Scientist: How does a binder grip a site where greasy leucines lie among charged side chains and polar backbone? Our target is a ricin B lectin domain-containing protein from Pseudonocardiaceae, and our binder is a nanobody, numbered sequentially along its chain.

The target sequence is MFRSTARGAVMTALAAAALAAPAMTATATTDPGQHQIVPVHSGKCLDVLGANPGDDTNIVQSTCDGRVSQRFSAKSAGNDTWLILSEATLKCFQATPAGQEGGDVVQRTCDGSPVQRWRVEGEAAHGYQVVSGLTGLCLEVAYASPEDGAEVRQYPCHGQANQRFSFDGVPA

The starting nanobody is DVQLQASGGGSVQAGGSLRLSCVASQNLPSNAPMGWYRQVPGSQRERVALIVNVITFYAGSVEGRFTISRDNAKNSIYLQMNNLKPEDSAVYYCRAVDGGDYWGQGTQVTVSS

Computed backbone of the complex, before any changes:
Amino acid sequence: MFRSTARGAVMTALAAAALAAPAMTATATTDPGQHQIVPVHSGKCLDVLGANPGDDTNIVQSTCDGRVSQRFSAKSAGNDTWLILSEATLKCFQATPAGQEGGDVVQRTCDGSPVQRWRVEGEAAHGYQVVSGLTGLCLEVAYASPEDGAEVRQYPCHGQANQRFSFDGVPA
Amino acid sequence: DVQLQASGGGSVQAGGSLRLSCVASQNLPSNAPMGWYRQVPGSQRERVALIVNVITFYAGSVEGRFTISRDNAKNSIYLQMNNLKPEDSAVYYCRAVDGGDYWGQGTQVTVSS
Repeated sequence: MFRSTARGAVMTALAAAALAAPAMTATATTDPGQHQIVPVHSGKCLDVLGANPGDDTNIVQSTCDGRVSQRFSAKSAGNDTWLILSEATLKCFQATPAGQEGGDVVQRTCDGSPVQRWRVEGEAAHGYQVVSGLTGLCLEVAYASPEDGAEVRQYPCHGQANQRFSFDGVPA
Repeated sequence: DVQLQASGGGSVQAGGSLRLSCVASQNLPSNAPMGWYRQVPGSQRERVALIVNVITFYAGSVEGRFTISRDNAKNSIYLQMNNLKPEDSAVYYCRAVDGGDYWGQGTQVTVSS
């Protein structure tokens, strides 16, 4: 994204617009749309901690290895919001405590409540922000940690790379 | 331990309909995910439809043609399959997740052109 301070000399960026990366837009509820969710800062994968099937299992960052606990799908929930479902456990992302800045993001039985609804905003080229439909806080890898096991939380949106995610298609 | 029994498969001409049934051996809570998957030999198993409470998820290839429904009184889910195409031919499996991950044995659907 250009800033007004940029010199018009950045002429080279325009030719790359043809990359048309797959986007999680209005059509993301359809399969075969399993995805890895990749924080831009680390290039790692969101993961259900330990592949644990229980409610309130944390979502963490892990080295990408293709396992099913790193595979997610999205369903449109109306009003430009999405449920984000684990393919391993069939549970949905939510923050806990629901209204709390810095609250952990976990999986919980899908119920379609506002705390499980996320807006996916921005462009594929820069990574998407994933914004809580309840609080307006952003999904983030805490402290931009590069490490496996780093916690995922909701936090005030700032648009840095630990709050930007790609949704990379995974063969079924 | 939950046992799932799928039935209702068969052979049908393209454009036809079938209704699959899956019965669980014991009551499952309405928020336990249940769904239908399908597999063609040589391919990975594909999720076709899922229901959690009243929330449904469909594969894009079947959306608008297939409908999952749940009858809690009968411990059953159904898959109504309309406007069937040859590419819908597969073994269909039901799944339920409630503390454990349970799969039925499958029912064959064959759609001839």

Colleague: All structures and effects on binding here are computed from a model's judgement of the interface, not measured. Each trial is compared with the parent sequence, the best design so far.

Scientist: Does changing binder Thr56 to Met, in CDR2, damage the interface?

Colleague: Yes, binding likely suffers. Either residue makes a backbone hydrogen bond to target Lys75, so the contacts don't explain the loss.

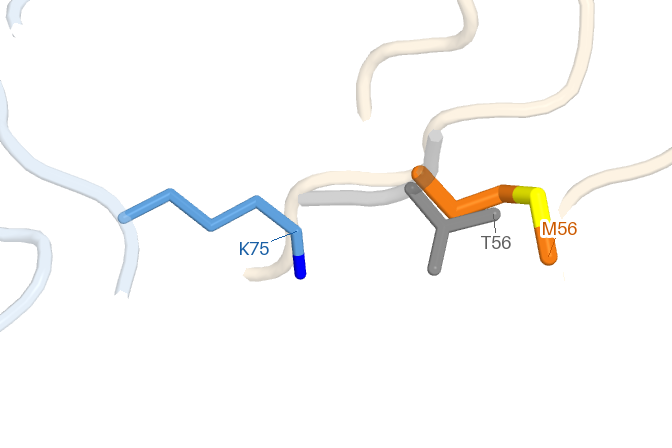
Thr56 to Met beside target Lys75, with the old side chain gray, the new one orange and the target blue. Dashes in these pictures mark polar contacts in a single prediction; the description keeps to bonds found in a majority of the models.

Scientist: Do Pro33 to Ala in CDR1 and Ala59 to Val in CDR2 together favour or disfavour binding?

Colleague: They are predicted to do neither, so neither is kept. Ala33 rests on target Leu90 as proline does, and position 59 still grazes target Asp31. The binder gains contacts with target Cys110 but loses its packing on Ala172.

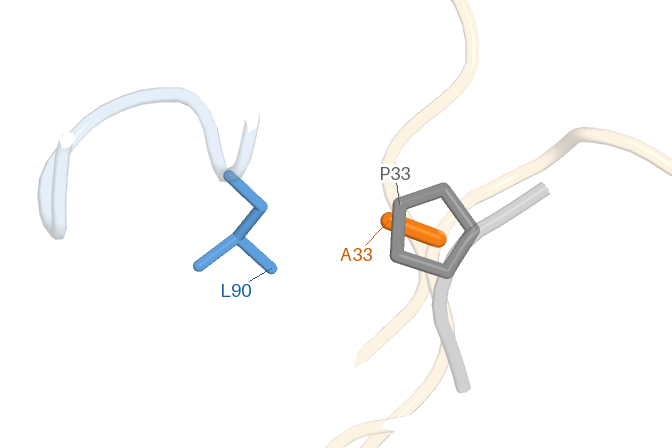
Pro33 to Ala beside target Leu90.

Scientist: Would you expect Ala59 to Val alone to help engagement?

Colleague: No, it should hinder it greatly, and no reliable pose emerges. Alanine's marginal contact with target Asp31 doesn't explain that. The previous trial suggests that binder Ala33 offsets the damage.

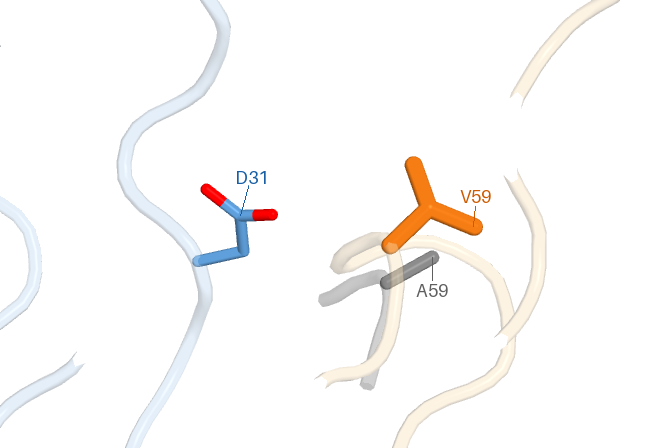
Ala59 to Val beside target Asp31.

Scientist: How does Thr56 to Asp affect the bound state?

Colleague: The modelled complex is destabilised. Aspartate keeps the backbone hydrogen bond to target Lys75 and adds a salt bridge, but binder Asn31 and Arg95 lose their packing on target Thr109 and Leu90, respectively. Since methionine also loses, threonine's branched shape may suit the local backbone.

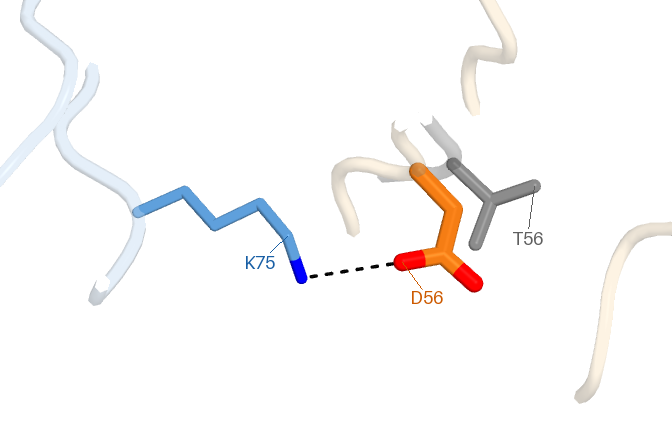
Thr56 to Asp beside target Lys75.

Scientist: Is the interface harmed by combining Asn53 to Leu, Ile55 to Leu and Ala59 to Val in CDR2?

Colleague: No, binding likely benefits, and this becomes the parent sequence. Where asparagine skims target Cys110, Leu53 lies against Cys110 and Asp111, plausibly burying more surface. Leu55 keeps target Lys75 and Leu83 but gives up Asp111, while Val59 has no lasting contact.

The pose shifts, bringing binder Val52, Phe57 and Val97 onto target Leu85, Ser73 and Leu90, respectively, while binder Asn31, Gln44 and Leu50 each lose packing. This trial cannot credit any single replacement.

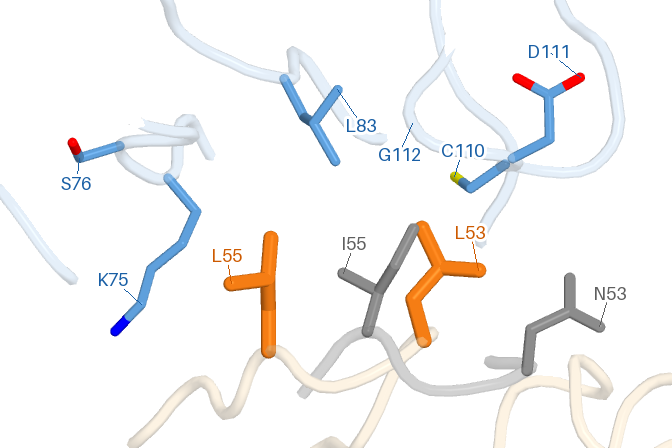
Asn53 to Leu and Ile55 to Leu among target Lys75, Leu83, Cys110 and Asp111.

Scientist: Comment on whether Leu53 to Lys with Thr56 to Ser favours binding.

Colleague: The pair is predicted to disfavour it strongly, leaving the pose uncertain. Lysine could in principle pair with target Asp111, but may cover Cys110 less well than leucine. Serine also lacks threonine's branching beside target Lys75, so either could be responsible.

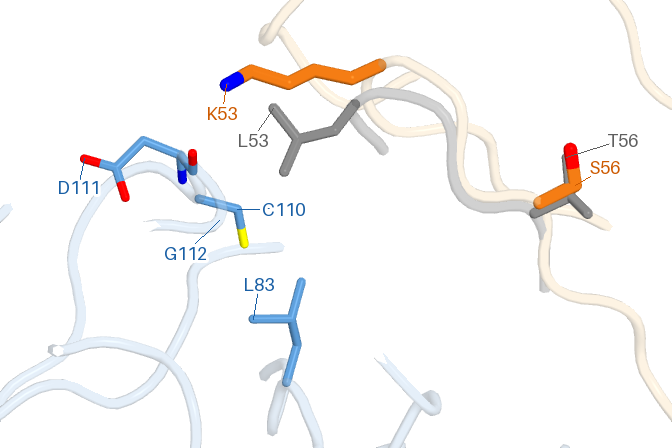
Leu53 to Lys and Thr56 to Ser, laid onto the parent pose near target Leu83, Cys110 and Asp111.

Scientist: Should Pro29 to Ala, in CDR1, help the binder engage?

Colleague: No, it should hinder engagement severely, with no convincing placement on the target. Pro29 has no persistent target contact, so perhaps its ring matters by restraining the loop.

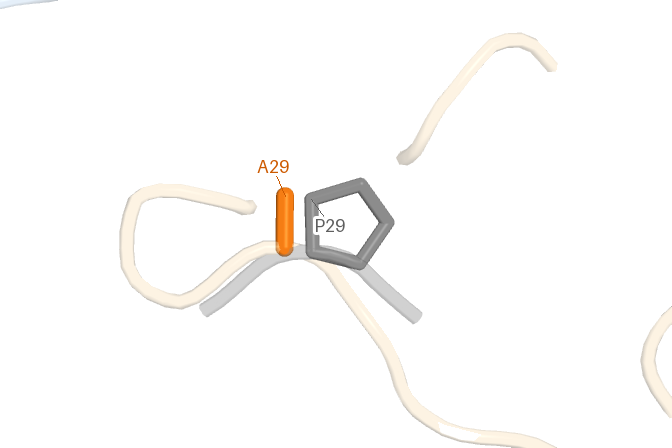
Pro29 to Ala, with no target residue close enough to draw.

Scientist: How would you characterise the impact of Phe57 to Leu with Tyr58 to Lys, in CDR2?

Colleague: The predicted bound state is greatly destabilised, and its geometry is unclear. In the parent sequence, Phe57 lies against target Ser73 and Lys75, whereas Tyr58 has no regular partner. Losing a flat ring against lysine's hydrocarbon stem may hurt, though the replacements aren't separated.

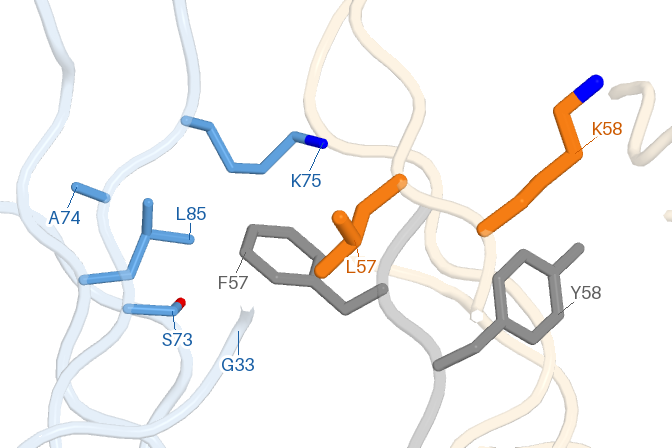
Phe57 to Leu and Tyr58 to Lys near target Ser73, Lys75 and Leu85.

Scientist: Do Pro33 to Arg, Tyr58 to Trp and, in CDR3, Arg95 to His damage the interface?

Colleague: Yes, binding likely suffers badly, and no pose is trustworthy. Binder Pro33 and Arg95 both meet target Leu90, and Arg95 hydrogen-bonds to the backbone of target Ala88. Histidine may fall short of that backbone, while arginine at 33 may crowd the leucine.

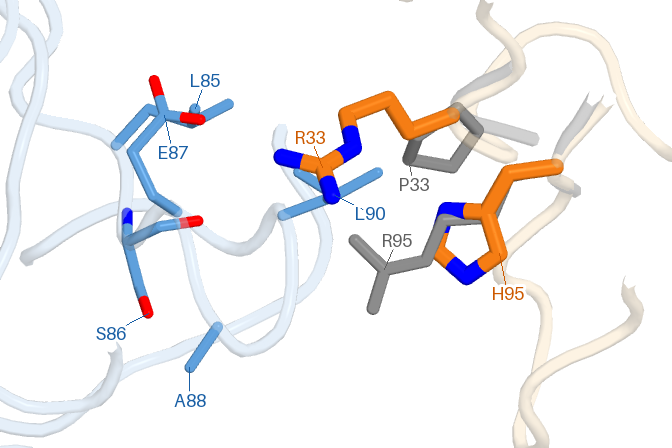
Pro33 to Arg and Arg95 to His, laid onto the parent pose near target Glu87, Ala88 and Leu90.

Scientist: Does Phe57 to Tyr, with Val97 to Ile in CDR3, favour or disfavour binding?

Colleague: It is expected to disfavour it heavily, leaving the binder without a clear placement. Each replacement enlarges a packed side chain: Phe57 against target Ser73 and Lys75, and Val97 against target Leu90. There may be little spare room.

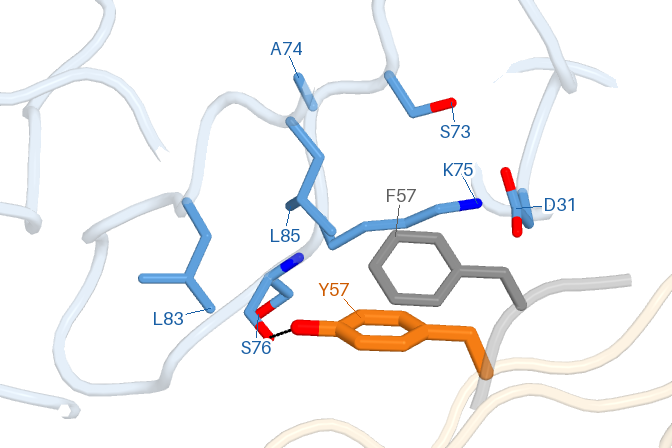
Phe57 to Tyr near target Ser73, Lys75, Leu83 and Leu85.

Scientist: Would Leu50 to Val with Val52 to Ile, in CDR2, aid engagement?

Colleague: No, engagement should be much poorer, with no dependable pose. Binder Leu50 touches target Leu90, and binder Val52 touches target Leu85 and Cys110. Both positions stay hydrophobic, which suggests that shape matters too.

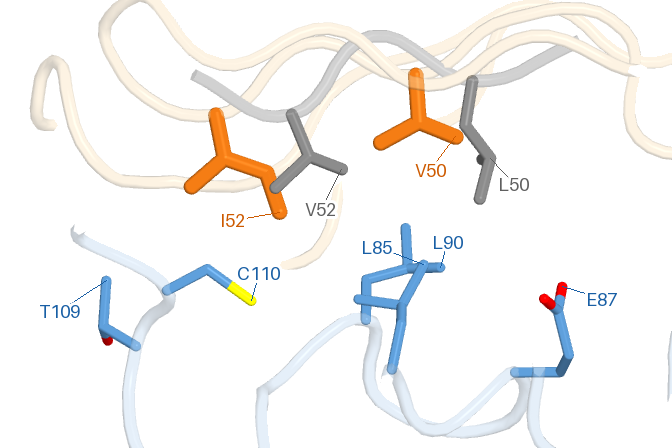
Leu50 to Val and Val52 to Ile near target Leu85, Leu90 and Cys110.

Scientist: What happens to the bound state with Asn31 to Tyr in CDR1, plus Phe57 to Tyr and Tyr58 to Phe?

Colleague: It is predicted to be sharply destabilised, with the pose unresolved. Binder Asn31 only brushes target Thr109 and Cys110, but a ring may not fit there. Tyr57 again adds a hydroxyl near target Lys75, making it a suspect, though an unproven one.

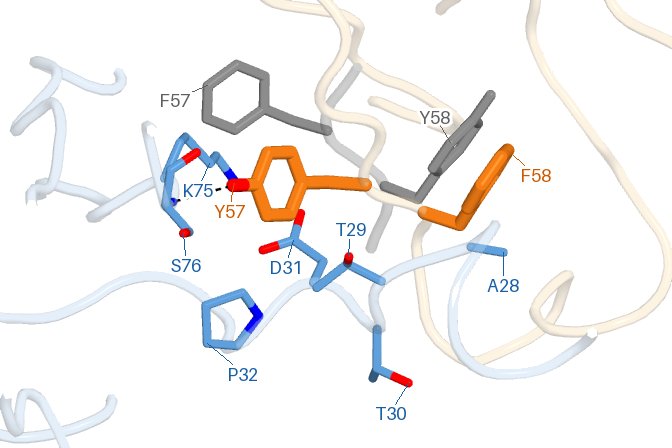
Phe57 to Tyr and Tyr58 to Phe near target Asp31, Pro32 and Lys75.

Scientist: Does Pro33 to Ala, with Gly99 to Arg in CDR3, harm the interface?

Colleague: No, binding likely improves, and both join the parent sequence. Ala33 preserves packing on target Leu90. Unlike glycine, Arg99 just reaches target Asp55, so charge attraction may contribute, but the contact is faint and its effect isn't isolated.

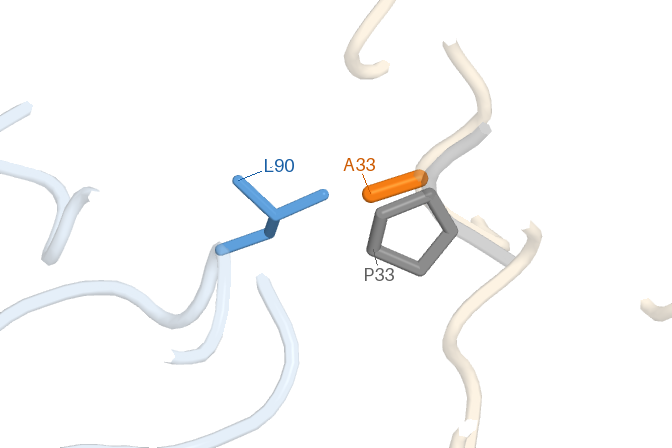
Pro33 to Ala beside target Leu90.

Scientist: Is binding favoured or disfavoured by Asn31 to Trp?

Colleague: It is strongly disfavoured in the prediction, and no credible pose remains. Binder Asn31 now hydrogen-bonds to the backbone of target Cys110, and a bulky indole probably cannot reproduce that small amide's fit.

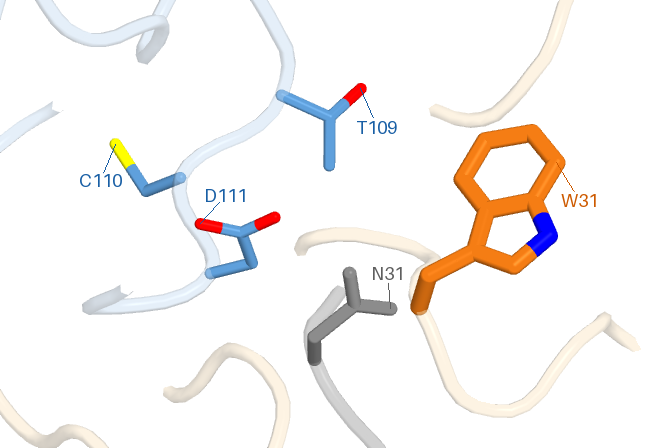
Asn31 to Trp near target Thr109, Cys110 and Asp111.

Scientist: Would you expect Val54 to Gly, in CDR2, to help?

Colleague: Yes, it should help binding, and it is carried forward. Neither residue consistently touches the target, so contacts offer no explanation. Glycine may ease the turn between binder Leu53 and Leu55.

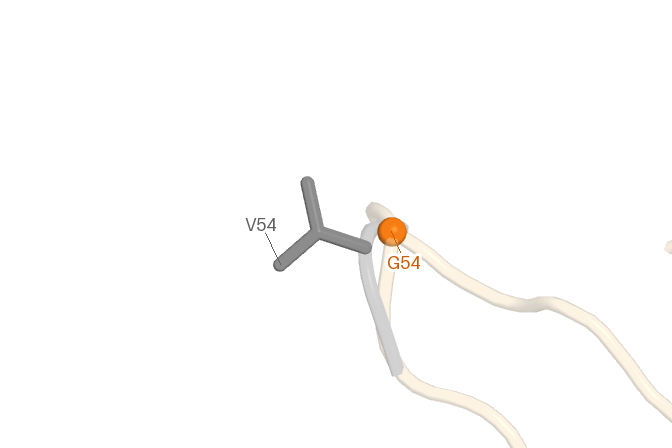
Val54 to Gly, with no target residue close enough to draw.

Scientist: What impact do Leu55 to Val and, in CDR3, Asp98 to Leu have on the bound state?

Colleague: The computed complex is greatly destabilised. The shorter Val55 keeps target Lys75 but loses Leu83. Binder Asp98 grazes target Lys91 and Thr109, while leucine grazes only Lys91. Lost hydrophobic packing, lost charge attraction or both could account for it.

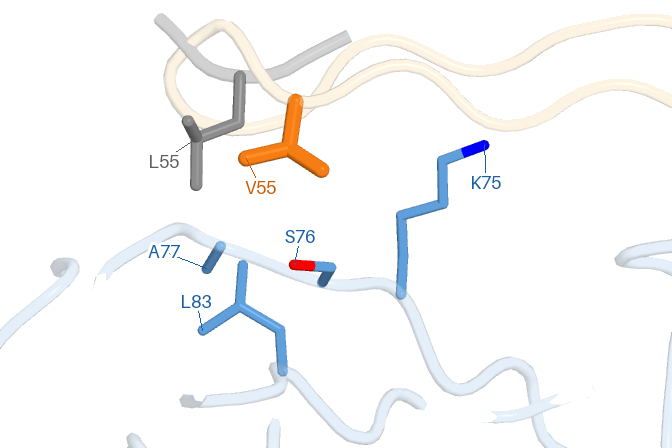
Leu55 to Val near target Lys75 and Leu83.

Scientist: Does changing Leu53 back to Asn damage the interface?

Colleague: Yes, binding likely weakens. Asparagine trades packing on target Cys110 and Asp111 for a hydrogen bond to the Cys110 backbone. The pose shifts: binder Asn31 and Val52 lose their hold on Cys110, and binder Leu55 leaves target Lys75 for Cys110 and Asp111. This lone replacement supports leucine's own contribution.

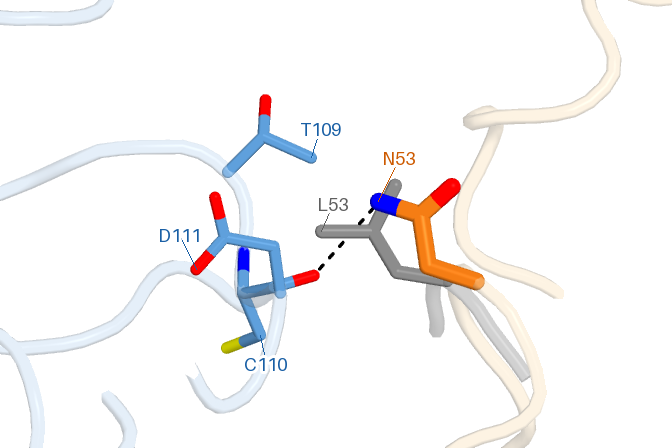
Leu53 to Asn near target Thr109, Cys110 and Asp111, with the old binder laid onto the new pose.

Scientist: Which design is best overall?

Colleague: The one carrying Pro33 to Ala, Asn53 to Leu, Val54 to Gly, Ile55 to Leu, Ala59 to Val and Gly99 to Arg. Its predicted binding is far better than the starting nanobody's, and its interface is modelled with confidence.

Its sequence is DVQLQASGGGSVQAGGSLRLSCVASQNLPSNAAMGWYRQVPGSQRERVALIVLGLTFYVGSVEGRFTISRDNAKNSIYLQMNNLKPEDSAVYYCRAVDRGDYWGQGTQVTVSS

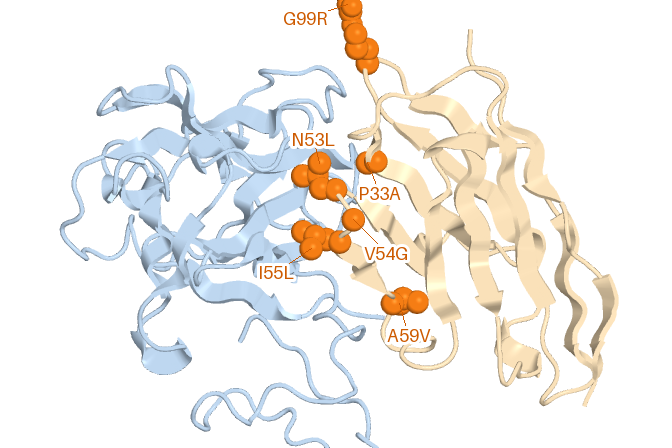
The final complex, with the target pale blue, the binder pale orange and side chains that differ from the start as orange spheres.

Scientist: So what does this target want from a binder?

Colleague: The predictions favour closely fitted nonpolar packing. Binder Ala33, Leu50 and Val97 gather around target Leu90, while binder Val52 and Leu53 cover target Cys110. A leucine at 55 reaches target Lys75 and Leu83, and a phenylalanine at 57 spans target Ser73, Lys75 and Leu85.

Polar contacts complete the fit. Framework Arg47 hydrogen-bonds to target Ser73 and pairs with Glu87, binder Asn31 and Arg95 bond to the target backbone at Cys110 and Ala88, and binder Thr56 makes its backbone bond to target Lys75. Away from the contacts, the binder fares better with proline at 29 and glycine at 54.

The predictions argue against a large ring at binder position 31, methionine or aspartate at 56, and swapping Leu53's packing for a hydrogen bond. Resizing the side chains at 50, 52, 55, 57, 95 or 97 also looks risky, although that evidence comes only from combined replacements.